Mutations in a nanobody designed against Leptospira VacJ

The starting design was a 113-residue nanobody (VHH), modelled against an acidic helix and nearby loops of VacJ from an unclassified Leptospira. The target sequence may represent a single domain of that protein. Every structure and outcome described here was computed, and none was measured. Residues are numbered sequentially along each chain, without an antibody numbering scheme.

Target sequence: MKVLKLRGNMSIINRSTIILFHKKPLIEWQNSIFPEDTMEYEEDFFQNDQAHVYLIPEFDFEENVDTWLKENYIHIFEDVLEDWCTNEALWPKNLTYAMFKDWFHINYQSMVLDTLDEPIIKDDDDDFFEDEED

Starting nanobody: QVQLQESGGGLVQAGGSLRLSCAASGNTFSLRRMGWYRQAPGKEREFVAAISRYGGSDYADSVKGRFTISRDNAKNTVYLQMNSLKPEDTAVYYCASRRDSYWGQGTQVTVSS

Folding the sequences together gives this model.
């Protein structure tokens, strides 16, 4: 697939994106499991690097984004939870799509531009407790 | 590419304390979960502690209450404060990140009785 190059060093890629900004329920959960290291909920998300950005498929129609999220939110929710707590036993039980939408502001953006000419590198994550061996 | 370098090991008497550091360099914007493992001679590497990207921590049962993991994201550094050290804590301590191939070379901790 050829990446289209827009004026200068900008290219459109074949992905759209969602940006997740956590809402107060996530901070309440964090404080419930770490009562000695509590945090205040801050509505000004632009002052910290705590938003999560995910590349997702392109969609012909915006309503297909919600359908895709209903089918894929668990993996995304768990990815965010891991950044707050490495112990899965302390994660909320029985994740639901309603909970996902309650815990995050979900901002969909249909256009993603890459300002570099070089290919995107995708690193595989390893479990740092131990490399998984075949 | 991220490179991890442990420091702060040494010889200490039982009951003493050491503070290990793990400095990360390279593409450190992608650092998320960080952790410490240890390996004694002739034994398998074992989990010691982990810290999430935003500071939540987890510990092996054998070190709970004695060891504290922390991180300073501005310095791309993870710390392991080890108190009330025991001879069975003697090992090479390794820092690891979630990214593949990101292990340090280790720092020796020797706890004498």
């Amino acid at each position: 697939m050829k990446v289209l190059k827009l004026r200068g060093n900008m290219s459109i890629i074949n992905r759209s994106t969602i940006i997740l900004f956590h809402k107060k329920p996530l901070i309440e959960w964090q404080n419930s499991i770490f009562p000695e290291d509590t945090m205040e909920y801050e509505e000004d998300f632009f002052q910290n690097d705590q938003a999560h950005v995910y590349l997702i498929p392109e969609f012909d129609f915006e309503e297909n984004v919600d359908t895709w999220l209903k089918e894929n939110y668990i993996h995304i929710f768990e990815d965010v939870l891991e950044d707050w707590c490495t112990n899965e036993a302390l994660w909320p039980k029985n994740l639901t799509y309603a909970m996902f939408k309650d815990w995050f502001h979900i901002n969909y953006q249909s256009m993603v531009l890459d300002t570099l000419d070089e290919p995107i590198i995708k690193d595989d994550d390893d479990d740092f407790f131990e490399d998984e061996e075949d | 590419q991220v490179q991890l370098q442990e420091s702060g090991g040494g010889l200490v008497q039982a009951g003493g304390s050491l503070r290990l550091s793990c400095a990360a360099s390279g593409n450190t914007f992608s650092l998320r979960r960080m952790g410490w493992y240890r390996q004694a001679p002739g034994k398998e590497r074992e989990f010691v502690a982990a810290i999430s990207r935003y500071g939540g921590s987890d510990y092996a049962d054998s070190v709970k209450g004695r060891f504290t993991i922390s991180r300073d994201n501005a310095k791309n550094t993870v710390y392991l404060q080890m108190n009330s050290l025991k001879p069975e804590d003697t090992a090479v301590y390794y820092c690891a990140s979630r990214r593949d191939s990101y292990w340090g070379q280790g720092t020796q901790v020797t706890v004498s009785s």

In CDR1 of the nanobody, R32 formed salt bridges with target D79 and D83, while R33 paired with target E82 and lay against T86 and F129. In CDR2, S52, R53 and Y54 gathered around target D83, with R53 and Y54 also reaching target D49, and A50 and D58 rested on target T86 and N87, respectively. In CDR3, R98 bridged target E82 and D125, and D100 sat beside target D126. Binder A96 and the framework residues Y37 and W103 met target F128.

1. The first mutant combined A50L, Y54Q and S97G and was predicted to weaken binding greatly relative to the starting design. Binder Y54 had rested against target Q50, H52, D83 and W84 and hydrogen-bonded to the backbone of D49, while binder A50 lay on target T86 and S97 grazed target F128. The mutant could not be placed reliably, so its contacts were unknown. Glutamine lacks the broad face of tyrosine, and leucine needs more room than alanine, but the effects could not be separated.

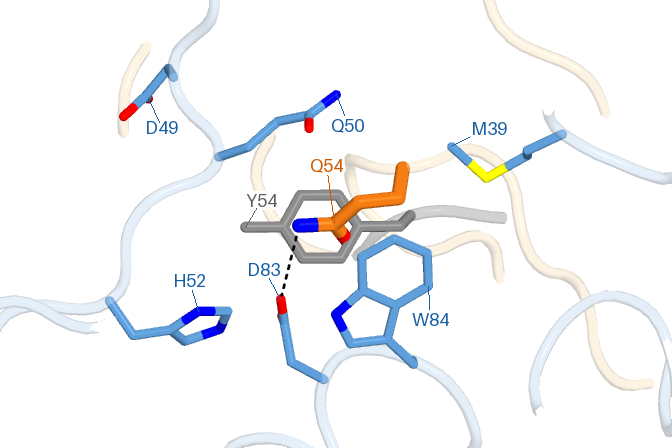
Y54Q near target M39, D49, Q50, H52, D83 and W84, with the old side chain in gray, the new one in orange and target residues in blue. The close-ups each come from a single predicted structure, whose polar contacts are dashed; the text counts only contacts that most of the models share.

2. M34K with S97T was predicted to destabilize the complex severely. Binder M34 had made no consistent contact with the target, S97 had only brushed target F128, and no dependable binding mode emerged for the mutant. The contacts did not explain the loss. Position 34 usually points into the core of a nanobody, so a buried lysine may have disturbed the support for CDR1.

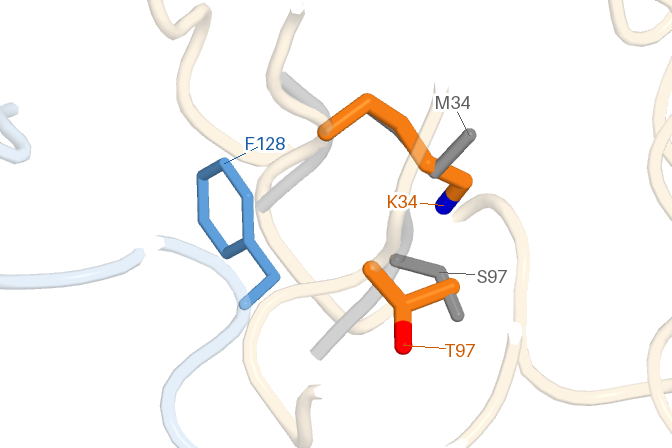
S97T and M34K with target F128, the mutant superimposed on the earlier design's pose.

3. Pairing R33Y with Y54I sharply weakened predicted binding. The first mutation removed the positive charge facing target E82, and the second replaced the ring beside target H52 and W84 with a shorter, branched side chain. The position of the mutant on the target was uncertain, and either change could have been responsible.

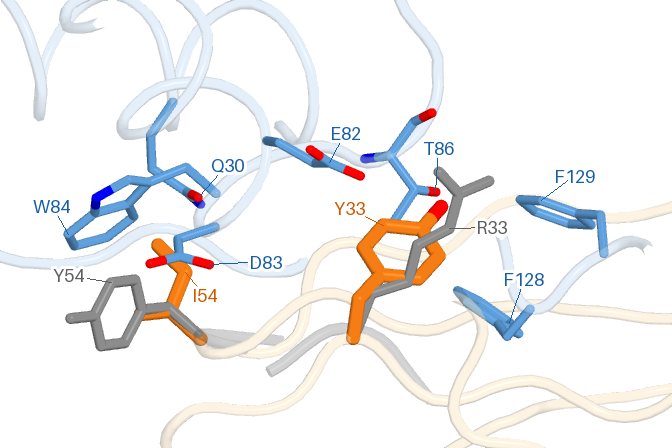
Y54I and R33Y overlaid on the earlier design's pose, with target Q30, E82, D83, W84, T86, F128 and F129.

4. R32K alone was predicted to destabilize the complex greatly. Binder R32 had engaged D79 and D83, which lie one turn apart on the target helix, whereas the lysine mutant had no well-defined placement. Because the charge was unchanged, the result suggested a need for the reach and forked guanidinium group of arginine, which can share hydrogen bonds between neighbouring carboxylates.

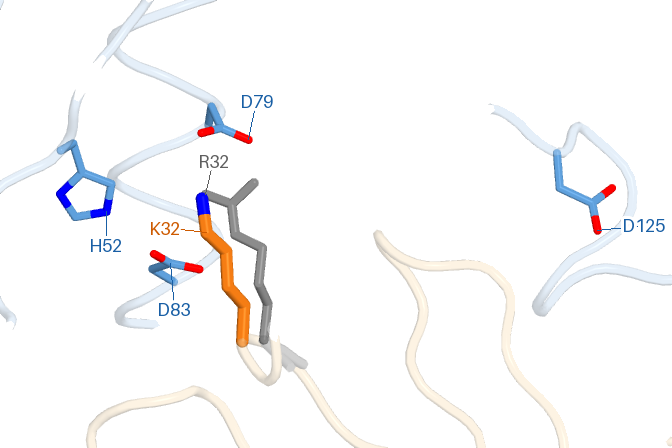
R32K with target H52, D79, D83 and D125.

5. For the mutant carrying L31I, Y54R and R98K, predicted binding was much weaker. Binder L31 had no persistent target partner, Y54 had occupied the site lined by target Q50, H52, D83 and W84, and binder R98 had formed salt bridges with target E82 and D125. No new contacts could be assigned with confidence. An extra positive charge near the acidic surface evidently did not offset the other changes, which included the loss of the aromatic ring.

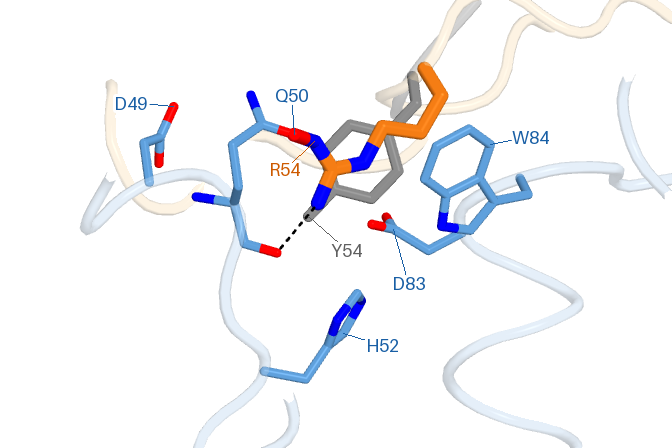
Y54R beside target D49, Q50, H52, D83 and W84.

6. Y54R together with D100T was predicted to destabilize the complex by a wide margin. Binder D100 had been close to the like charge of target D126, so a neutral threonine could in principle have eased repulsion. The mutant had no trustworthy modelled orientation, however, and any such benefit may have been outweighed by replacing the ring at binder position 54 with a flexible, charged chain.

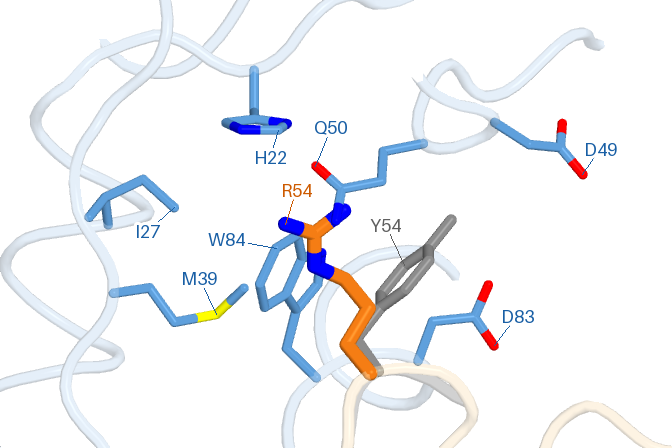
Y54R superimposed on the earlier design's pose, with target residues including M39, D49, Q50, D83 and W84.

7. The single mutation Y54V greatly weakened predicted binding. Valine is probably too short to span the surface that tyrosine had covered, from target Q50 and H52 to D83 and W84, and the mutant did not settle into a reliable position. This isolated binder position 54 as sensitive and made loss of its ring a plausible contributor in mutants 1, 3, 5 and 6.

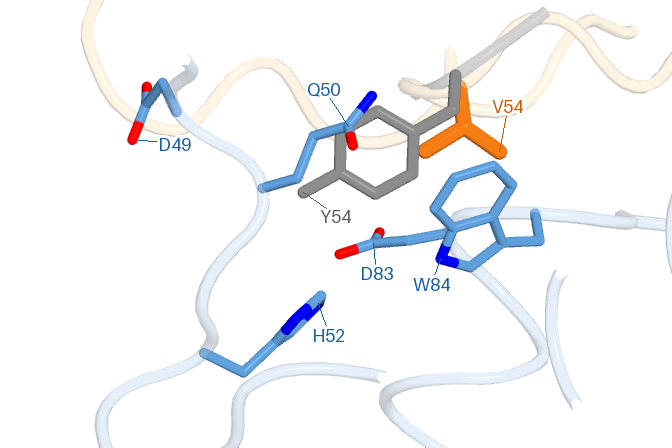
Y54V overlaid on the earlier design's pose, among target D49, Q50, H52, D83 and W84.

8. D100Y was predicted to weaken binding. The binder aspartate had lain against target D126 despite their shared charge, whereas the tyrosine only skimmed target D125, and the nanobody shifted on the target. Removing the repulsion was therefore not sufficient, perhaps because a bulky ring found little to rest on in this acidic loop.

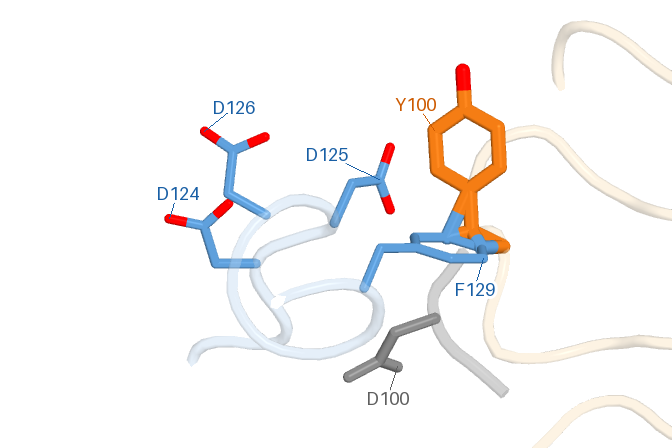
D100Y near target D124, D125, D126 and F129.

9. A large destabilization of the complex was predicted for M34W with S57I. Binder M34 had no lasting target contact and S57 lay at the margin of target F34, so lost contacts offered little explanation, and the mutant's own placement was unresolved. As in mutant 2, a disturbed nanobody core was possible, here through the bulk of tryptophan, although position 34 was not changed alone.

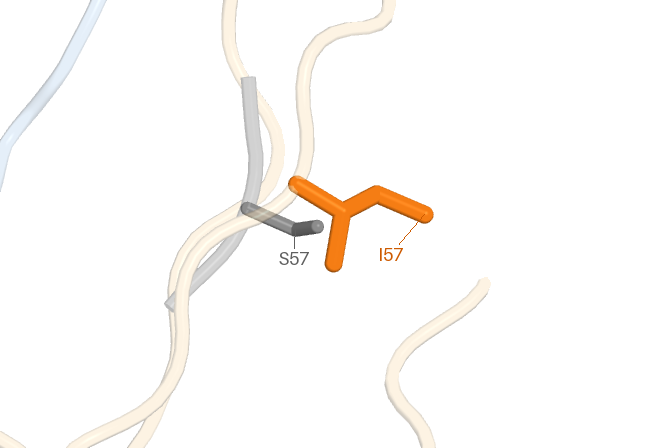
S57I, with no target residue close enough to be drawn.

10. S57N left predicted binding essentially unchanged. Asparagine, like serine, made only glancing contact with target F34, consistent with a peripheral position that tolerates some variation. A backbone hydrogen bond appeared between binder G56 and target W84 without a net benefit, and the mutation was not kept.

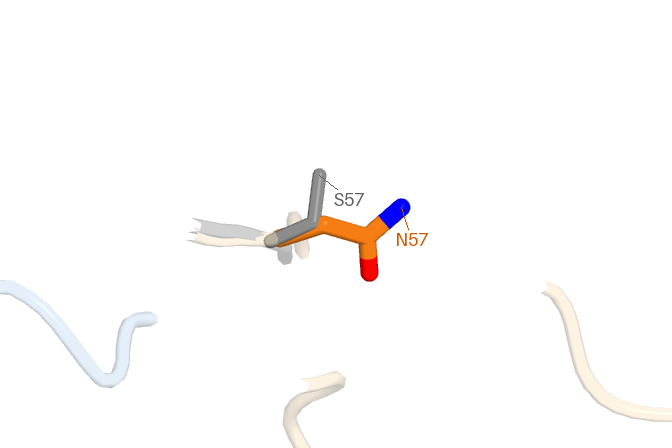
S57N, which had no target residue near enough to appear.

11. R33F was predicted to destabilize the complex severely. Binder R33 had formed a salt bridge with target E82 and leaned on T86 and F129, but no credible arrangement was found for the mutant. Phenylalanine would place a rigid, nonpolar ring next to a carboxylate without offering it a hydrogen bond, which may explain the loss.

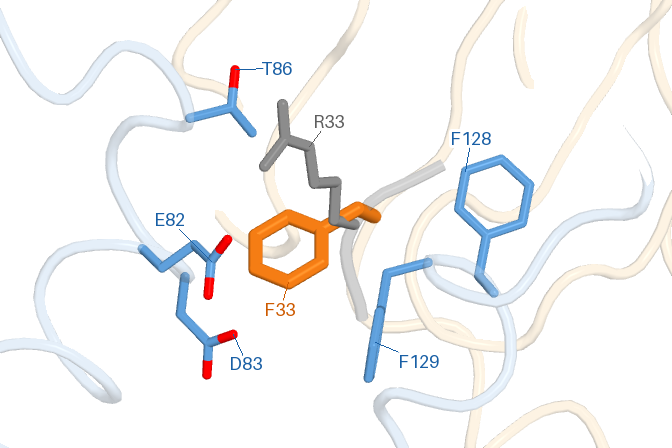
R33F with target E82, D83, T86, F128 and F129.

12. With R33S, the predicted stability of the complex stayed about the same. A hydrogen bond from serine to target E82 replaced the salt bridge, and the nanobody shifted. Binder R99 gained a salt bridge with target D79, while binder R98 lost its bridge to target D125. Position 33 thus did not require a positive charge, and the trouble with phenylalanine was more likely its shape or lack of polarity. The starting design remained the best design so far.

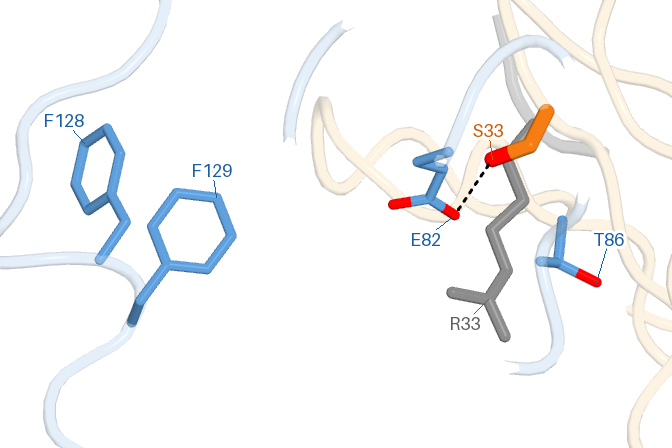
R33S beside target E82, T86, F128 and F129.

13. Combining S52G and R53E was predicted to weaken binding drastically. Binder S52 had hydrogen-bonded to the backbone of target D83 and W84, and binder R53 had formed salt bridges with target D49 and D83. The mutant's interface could not be defined. A glutamate between those aspartates would be expected to repel them, although added flexibility from glycine may also have contributed.

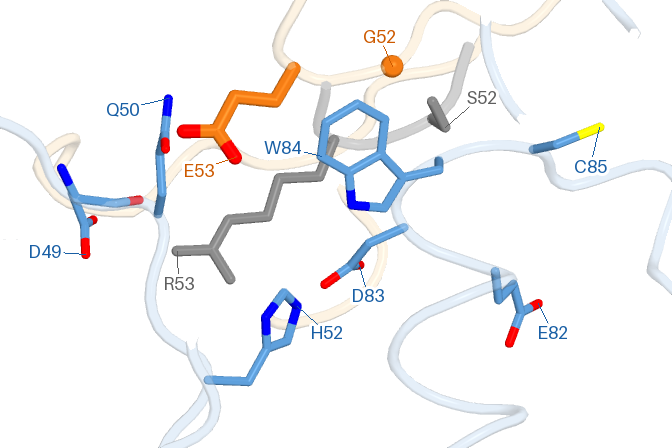
S52G and R53E among target D49, Q50, H52, E82, D83, W84 and C85.

14. I51Y strongly destabilized the predicted complex. Binder I51 had made only marginal contact with target T86, too little to account for the result, and the mutant could not be positioned with any certainty. This residue generally faces the interior of a nanobody, so tyrosine may have distorted the adjoining CDR2 residues that met the target.

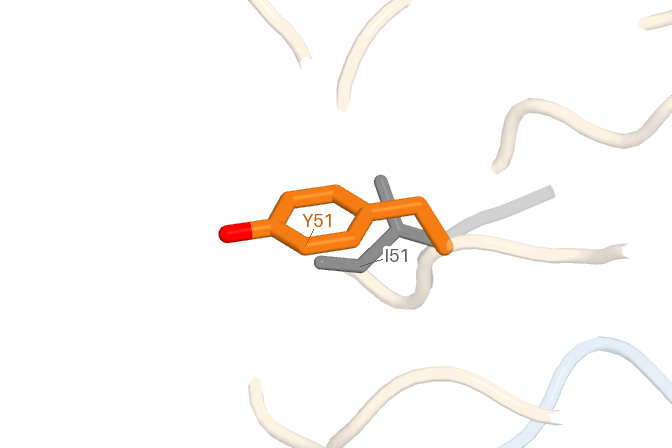
I51Y, with no target residue within drawing distance.

15. S52A was predicted to strengthen binding. Serine had hydrogen-bonded to the backbone of target D83 and W84 and touched C85, whereas alanine simply rested against W84. A buried hydroxyl must repay the cost of leaving water, and a small nonpolar side chain may have suited this tight site better despite the lost hydrogen bonds. This mutant became the best design so far, and S52A was carried forward.

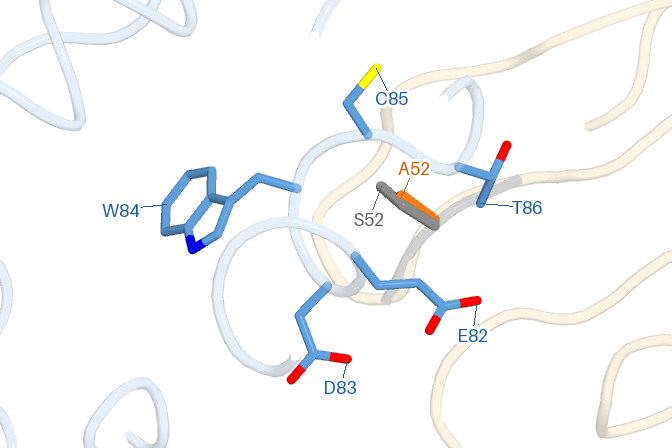
S52A with target E82, D83, W84, C85 and T86.

16. Adding S57A, D100N and S101G to the S52A design was predicted to stabilize the complex. Binder position 57 still grazed target F34, position 100 had no consistent contact before or after, and position 101 lost a faint contact with target D125. The nanobody shifted, and its R98 came to lie against target E82. Direct contacts did not explain the gain, which may have reflected less negative charge near an acidic target or a more pliable CDR3. No single mutation could be credited, and all three entered the best design so far.

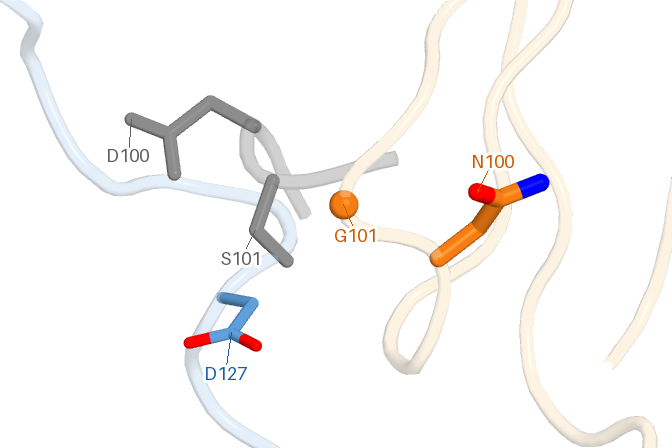
S101G and D100N near target D127, with the previous binder superimposed on the new pose.

17. R33S and Y54F, introduced together, strengthened predicted binding relative to mutant 16. Binder F54 lost the tyrosine's hydrogen bond to target D49 but kept the contacts with Q50, H52, D83 and W84, suggesting that the ring mattered more than its hydroxyl. Binder S33 hydrogen-bonded to target E82, giving up the arginine's salt bridge and its contacts with T86, F128 and F129. Binder R98 no longer lay against target E82, while binder R99 gained salt bridges with target D79 and E82 and a backbone hydrogen bond with D126. The smaller serine may have opened the helix to R99. Since R33S had been neutral in the starting design, the gain could have come from Y54F, the pairing or the altered background. Both mutations were kept in the best design so far.

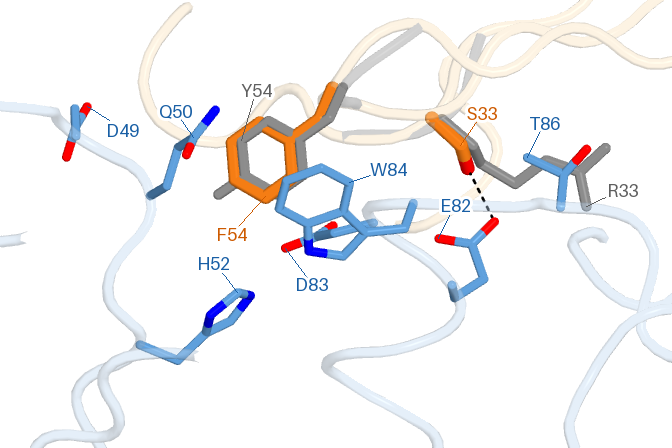
Y54F and R33S with target D49, Q50, H52, E82, D83, W84 and T86.

18. The combination of R32T, G56S and N100W was predicted to weaken binding greatly relative to mutant 17. Binder T32 lost the salt bridges with target D79 and D83 and found no steady partner. Binder S56 lay against target F34 and hydrogen-bonded to D37, where glycine had only brushed F34 and W84, and binder W100, like asparagine, scarcely met the acidic target loop. The nanobody shifted, its A52 parted from target C85, and its R99 lost salt bridges with target E82 and D125. Loss of R32 was a likely cause in view of mutant 4, though it was not isolated here. These mutations were not retained.

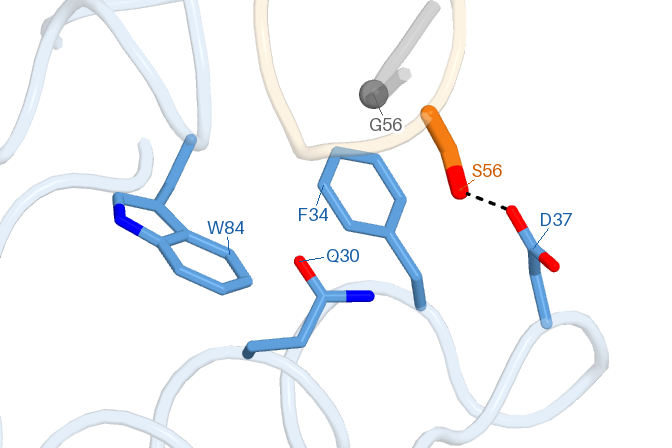
G56S near target Q30, F34, D37 and W84.

The best design overall was mutant 17, which carried R33S, S52A, Y54F, S57A, D100N and S101G. It was predicted to bind much more strongly than the starting design, and its interface was modelled with confidence.

Final nanobody: QVQLQESGGGLVQAGGSLRLSCAASGNTFSLRSMGWYRQAPGKEREFVAAIARFGGADYADSVKGRFTISRDNAKNTVYLQMNSLKPEDTAVYYCASRRNGYWGQGTQVTVSS

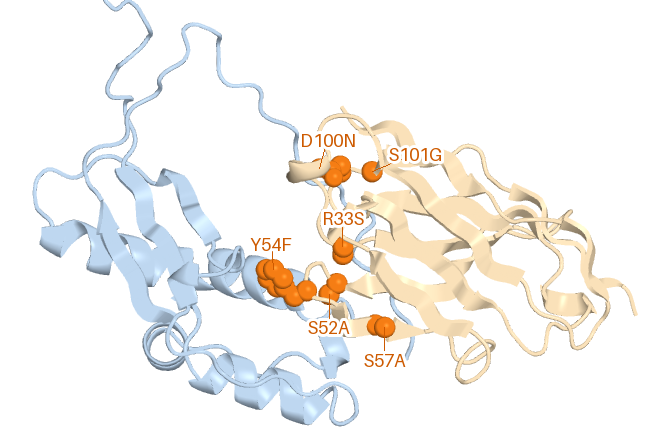
The whole final complex, with the target in pale blue, the binder in pale orange and side chains that differ from the starting design as orange spheres.

Taken together, the predictions favored a binder that met the acidic surface of VacJ with well-placed arginines. In the final model, binder R32 paired with target D79 and D83, binder R53 with target D49 and D83, and binder R99 with target D79, E82 and D125. The evidence was clearest for R32, where even lysine was a poor substitute. R53 was changed only alongside a neighbour, and the role of R99 was inferred from contacts alone. The predictions also favored an aromatic ring at binder position 54, set against target Q50, H52, D83 and W84, with no need for a hydroxyl. Alanine was preferred to serine at binder position 52, and position 33 accepted either arginine or serine as a polar partner for target E82. Neutral, compact residues at binder positions 57, 100 and 101 were favored as a group.

The predictions argued against replacing binder R32, removing the ring at position 54, or introducing aromatic bulk at positions 33, 51 or 100. With less certainty, because they were tested only in combinations, an acidic residue at binder position 53 and charged or bulky replacements for M34 were also disfavored.